# Changing a nanobody against a TfoX/Sxy family protein

The target is a TfoX/Sxy family protein from a Thermoleophilia bacterium.

Target sequence: MSPGTGAPEGMRNIGPTTAKWLTEVGIDSPERLRRVGAAEAYRMIKAWRPWDVTLILLWALEGAINDIDWIDVSPERRLELRREVDEVEPD

Starting nanobody, numbered sequentially along the chain: EVQLVESGGGLVQAGGSLRLSCVASGITISDSILAWYRQPPGNERDWVATIIKDVTKYADSVKGRFTVSRDNAKNTLYLQMNSLEPEDTATYYCWDVRRHIWGQGTLVTVSS

All structures and binding effects here are computed rather than measured, and the predictions may be mistaken.

## His100→Arg

What happens when arginine replaces histidine at position 100, in the binder's CDR3 loop? The variant is expected to be a weaker binder, and the starting design stays. His100 rests against the target's Arg43 and Glu87 and hydrogen-bonds to the Glu87 backbone. With arginine, no reliable binding arrangement emerges, so the new contacts are unknown.

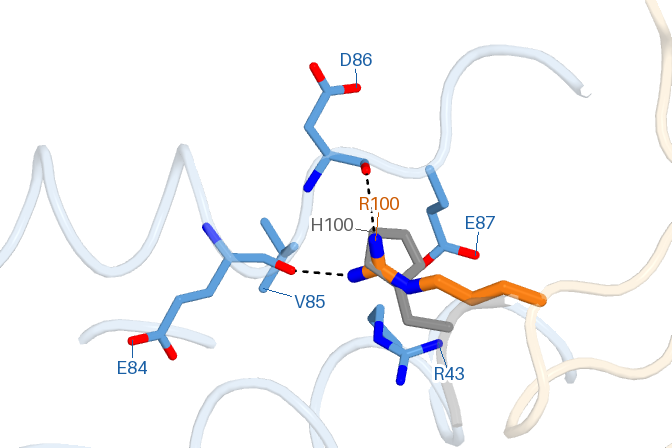
His100→Arg near the target's Arg43 and Glu87, with the old side chain gray, the new one orange and target residues blue. These views use one predicted model apiece and draw its polar contacts as dashes; the text counts only contacts that most of the models share.

## Val97→Tyr + Arg98→His

Can CDR3 take two ring-shaped side chains in a row? A weaker binder is expected, so neither change is kept. Val97 sits against the target's Arg43, Met44 and Ala47, while Arg98 touches Met44 and forms a salt bridge with Glu40. Both make backbone hydrogen bonds with Arg43. The variant cannot be placed with confidence. Tyrosine may crowd the site, but the two effects cannot be separated.

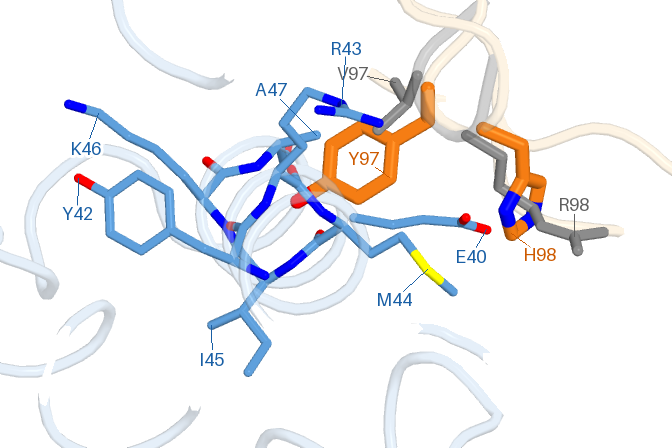
Val97→Tyr + Arg98→His, overlaid on the earlier pose beside the target's Glu40, Arg43, Met44 and Ala47.

## Val97→Gly + Arg98→Pro

What about glycine and proline at the same positions? This pair is also expected to be a weaker binder and is dropped. Glycine has no side chain to cover the target's Met44 and Ala47, and proline has neither a charge for Glu40 nor a backbone NH to donate. Either could disturb the loop, though the uncertain placement leaves that an inference.

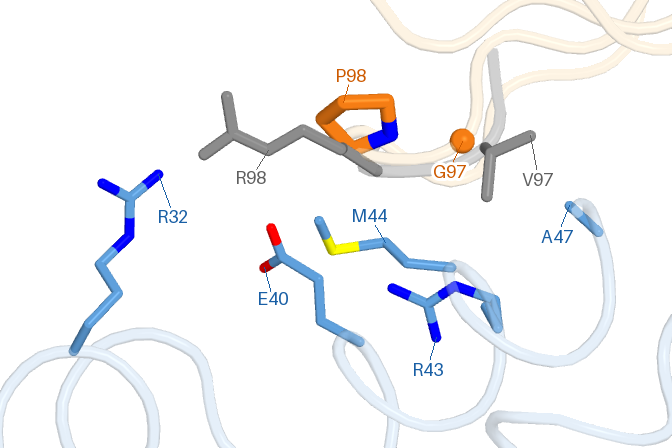
Val97→Gly + Arg98→Pro, overlaid on the earlier pose near the target's Glu40, Arg43, Met44 and Ala47.

## Lys57→Arg

Does it matter which positive residue occupies position 57 in CDR2? Arginine is expected to make a stronger binder, and this becomes the best design so far. Like lysine, it lies against the target's Trp48, hydrogen-bonds to that residue's backbone and sits near the similarly charged Arg49. The unchanged contacts do not explain the gain, although arginine's flat guanidinium group may suit the tryptophan and its carbonyl better.

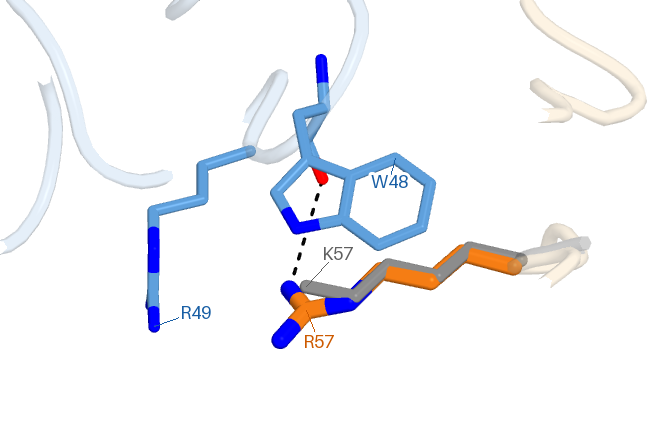
Lys57→Arg beside the target's Trp48 and Arg49.

## Ile52→Phe

With Arg57 in place, how does a larger hydrophobic residue fare at CDR2 position 52? The variant is expected to be a weaker binder, so isoleucine stays. Ile52 touches the target's Val25 and Trp48, and phenylalanine keeps both while reaching Glu24. The binder's Ile33 also gains Val25, and its Trp102 gains Glu89. Extra contact need not mean a better fit: the rigid ring may suit this space less well.

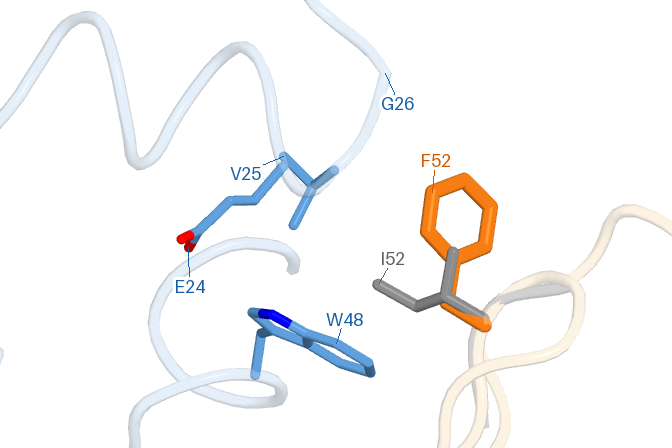
Ile52→Phe among the target's Glu24, Val25 and Trp48.

## Arg57→Asn

Can a short, neutral side chain serve at position 57? The prediction is for a much weaker binder, and Arg57 is retained. Asparagine removes the positive charge near the target's Arg49, but the complex no longer takes a dependable shape. It is probably too short to reproduce arginine's contact with Trp48 and its hydrogen bond to that backbone.

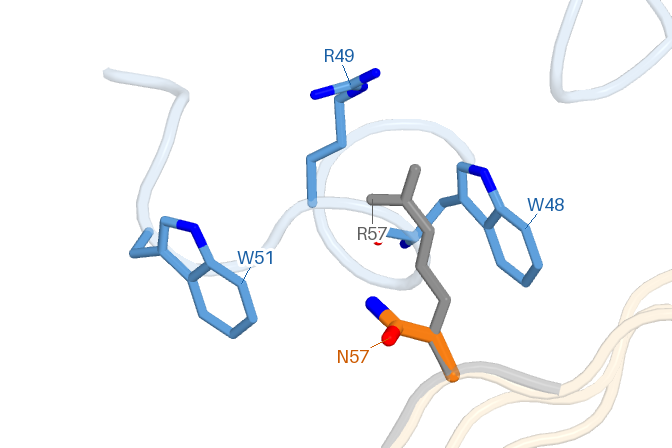
Arg57→Asn, overlaid on the earlier pose near the target's Trp48, Arg49 and Trp51.

## Ala59→Gly + His100→Arg

What if arginine returns to position 100, this time with glycine at CDR2 position 59? Together they are expected to give a stronger binder, now the best design so far.

Ala59 has no consistent target contact, whereas Gly59 just grazes Trp51. Arg100 gives up histidine's contact with the target's Glu87, stays against Arg43 despite their like charges, and hydrogen-bonds to the backbones of Glu84 and Asp86. Elsewhere, the binder's Arg57 gains contact with Arg49, Asp60 meets Trp51, and Trp102 hydrogen-bonds to the Val88 backbone. The binder's Trp95 and Val97 no longer nestle against Arg43, and Val97 also leaves Met44.

This suggests a slight reseating of the nanobody. Since His100→Arg alone was unfavorable in the starting design, its effect may depend on Gly59, Arg57 or both, and neither new change can take sole credit.

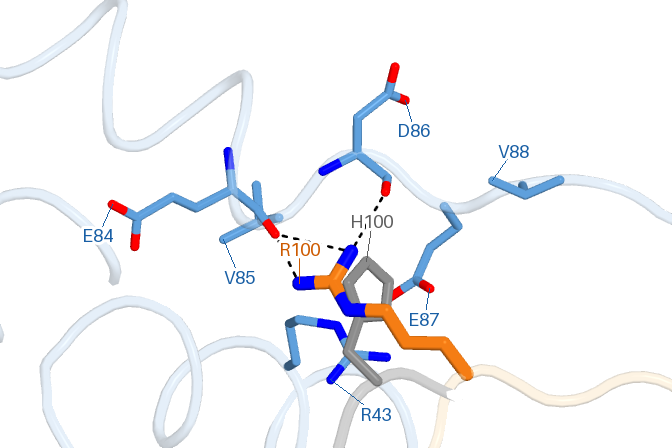
His100→Arg near the target's Arg43, Glu84, Asp86 and Glu87.

## Arg98→Met + Arg100→Tyr

How does this design respond when both CDR3 arginines become neutral? It is expected to be a much weaker binder, so both changes are discarded. Met98 loses the salt bridge to the target's Glu40, now only brushing it, and loses contact with Met44. Tyr100 touches Arg43, Glu87 and Val88 and hydrogen-bonds to the backbones of Asp86, Glu87 and Val88, but lacks the Glu84 bond. The binder's Ile33 gains Val25, while Val97 loses its backbone hydrogen bond with Arg43. CDR3 may be trading away its hold on the helix carrying Arg43 and Met44, though neither change is isolated.

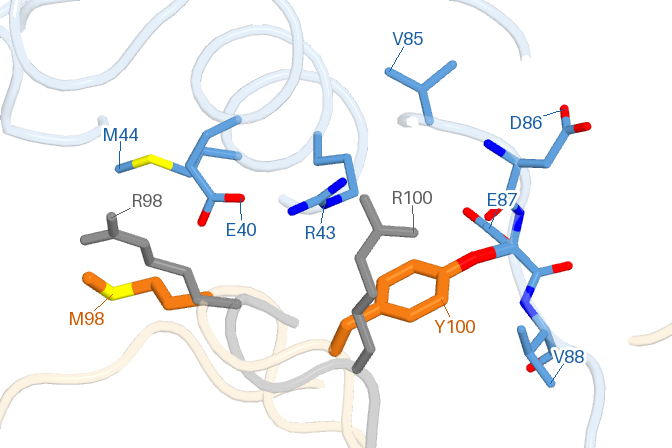
Arg98→Met + Arg100→Tyr near the target's Glu40, Arg43, Met44 and Asp86 through Val88.

## Thr50→Val

Is valine, nearly the same shape, interchangeable with CDR2's Thr50? A much weaker binder is expected, and threonine stays. Thr50 fits against the target's Ala47 and Trp48 and hydrogen-bonds to the Ala47 backbone. Valine puts a methyl in place of the hydroxyl, and the binding arrangement becomes uncertain. With size barely altered, the missing hydrogen bond is the likely cause.

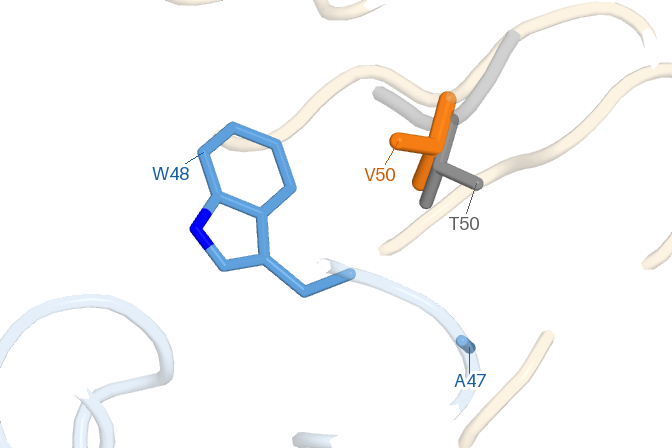
Thr50→Val beside the target's Ala47 and Trp48.

## Val55→Ile + Arg57→Glu

What comes of enlarging Val55 and reversing the charge at 57, both in CDR2? This variant is expected to be a much weaker binder and is set aside. Both original residues lean on the target's Trp48. Glutamate might attract the neighboring Arg49, but it cannot donate arginine's hydrogen bond to the Trp48 backbone. No trustworthy complex emerges, and isoleucine's share of the effect is unknown.

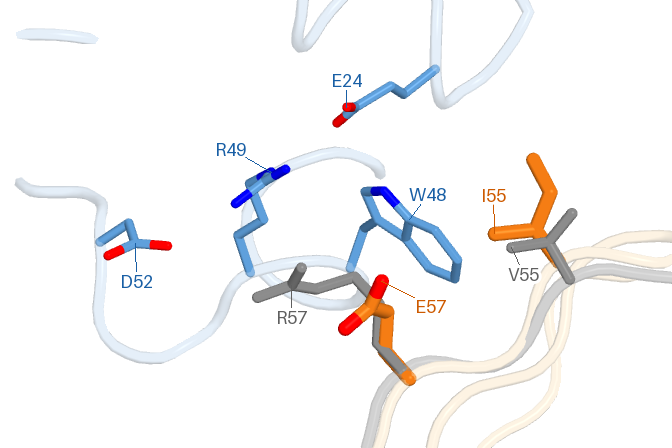
Val55→Ile + Arg57→Glu, overlaid on the earlier pose near the target's Glu24, Trp48, Arg49 and Asp52.

## Arg98→Leu

What does leucine do at position 98 when Arg100 is left alone? It is expected to make a stronger binder, and it joins the best design so far. The salt bridge to the target's Glu40 disappears, while contact with Met44 remains. Exposed salt bridges often contribute little because water competes for both charges, so a compact hydrophobic partner for methionine may be worth more.

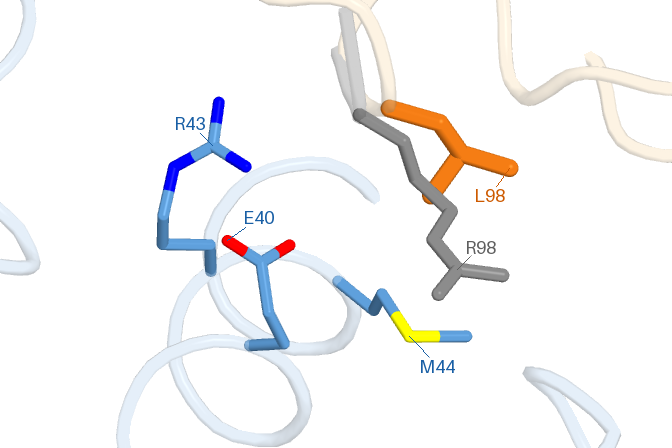
Arg98→Leu near the target's Glu40, Arg43 and Met44.

## Gly59→Thr

In the design carrying Leu98, is there room for threonine at position 59? The expectation is a weaker binder, so glycine remains. Both residues make only glancing contact with the target's Trp51, which leaves the difference unexplained. Glycine's small size or backbone freedom may let the neighboring binder residues approach more closely.

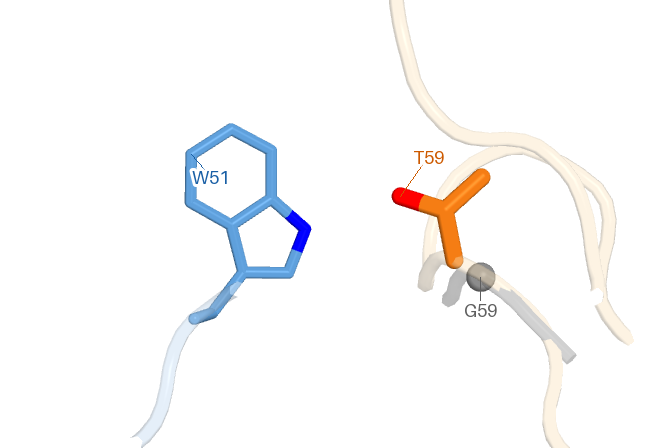
Gly59→Thr beside the target's Trp51.

## Tyr58→Phe

Does the hydroxyl of CDR2's Tyr58 matter? The variant is expected to be about as strong a binder, and tyrosine is kept. Neither ring makes sustained contact with the target. Unlike the hydroxyl of the binder's Thr50, this one has no partner across the interface to lose.

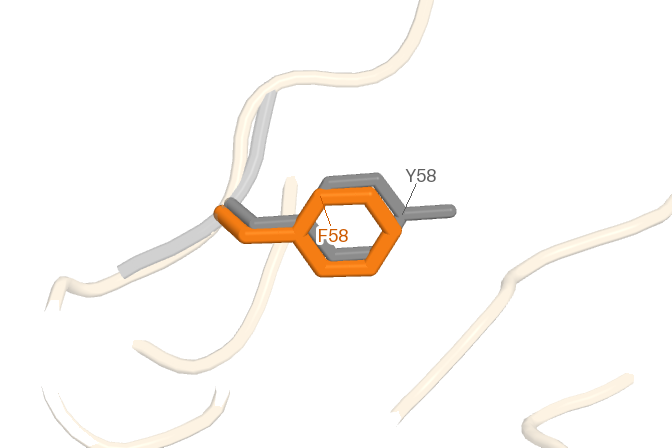
Tyr58→Phe, with no target residue close enough to be drawn.

## Ile52→Leu + Leu98→Tyr

What follows from rebranching position 52 while putting an aromatic ring at 98? The result is expected to be a much weaker binder, and neither change carries forward. Leu52 still touches the target's Val25 and Trp48, and Tyr98 still touches Met44. The binder's Arg100 gains contact and a salt bridge with Glu87, while Trp95 loses its contact there. These contacts do not account for so large a drop; poorer shape matching at either position is possible.

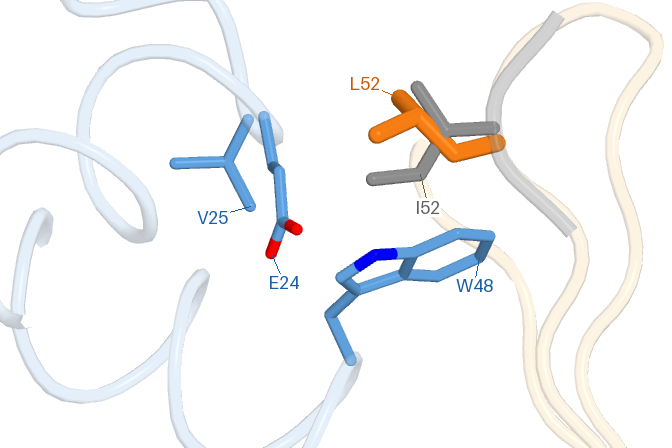
Ile52→Leu near the target's Glu24, Val25 and Trp48.

## Arg57→Glu

And how does glutamate at 57 behave with Val55 untouched? Again a much weaker binder is expected, so Arg57 stays. Its contacts with the target's Trp48 and Arg49 give way to an unresolved arrangement, showing that this charge reversal is unfavorable by itself. Across lysine, arginine, asparagine and glutamate, a long hydrogen-bond donor appears to matter more than complementing Arg49's charge. The target's nearby Asp52 may also repel glutamate.

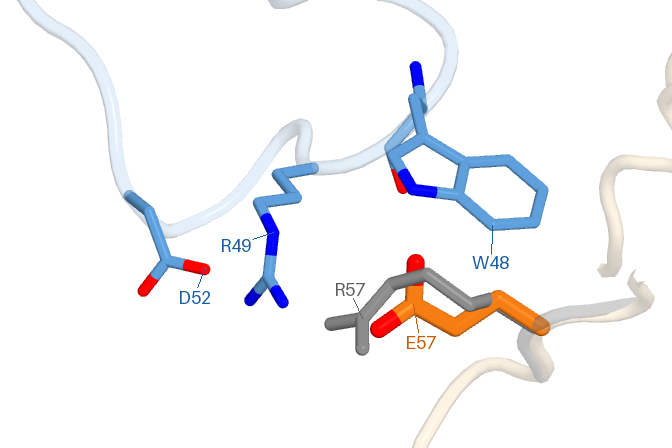
Arg57→Glu, overlaid on the earlier pose near the target's Trp48, Arg49 and Asp52.

## Leu98→Phe

Will another hydrophobic side chain do the same job as Leu98? Phenylalanine is expected to give a weaker binder, and leucine is retained. Both touch the target's Met44, so the ring finds no new partner. Leucine's smaller, branched shape probably fits better, which would also agree with the variant containing Tyr98.

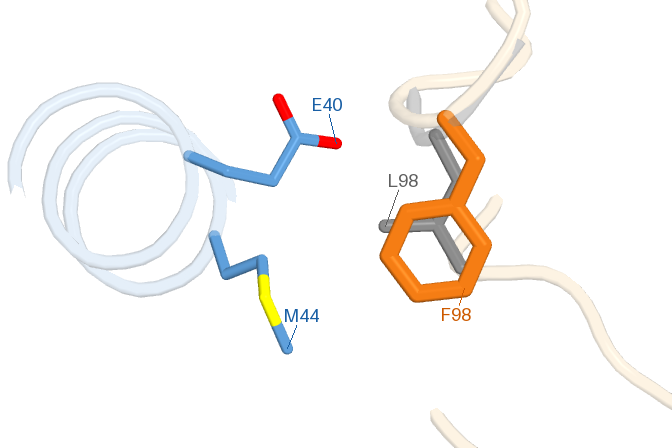
Leu98→Phe near the target's Glu40 and Met44.

## What the target asks of a binder

Which design comes out best overall? It carries Lys57→Arg + Ala59→Gly + Arg98→Leu + His100→Arg, has a confidently modelled interface, and is expected to be a much stronger binder than the starting nanobody.

Its sequence is: EVQLVESGGGLVQAGGSLRLSCVASGITISDSILAWYRQPPGNERDWVATIIKDVTRYGDSVKGRFTVSRDNAKNTLYLQMNSLEPEDTATYYCWDVLRRIWGQGTLVTVSS

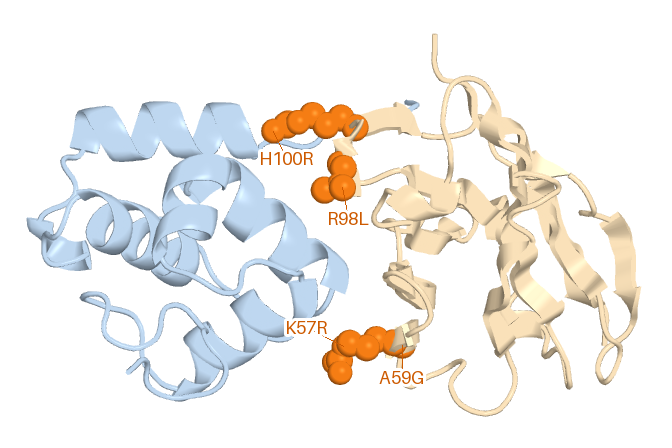
The whole final complex, with the target pale blue, the binder pale orange and side chains that differ from the start as orange spheres.

Around the target's Ala47 and Trp48, the predictions favor hydrogen-bond donors for the backbone: a small hydroxyl at binder position 50 and a long arginine at 57. The binder's Ile52 and Val55 supply hydrophobic cover for Trp48, and glycine is preferred over threonine at 59, beside the target's Trp51.

In CDR3, they favor leucine at 98 against the target's Met44, with Val97 holding a backbone hydrogen bond to Arg43. Arg100 reaches the Glu84 and Asp86 backbones, but is favored only in the company of Arg57 and Gly59. The binder's framework completes the interface, with Trp47 against the target's Pro50 and Trp51, and Arg45, Tyr93 and Trp102 along its Val88 to Pro90 tail, though these positions go untested.

The predictions argue against aromatic rings at binder positions 52 and 98, losing the hydroxyl at 50, and short or acidic side chains at 57. On this surface they seem to reward shape and backbone hydrogen bonding more than extra contacts or simple charge pairing.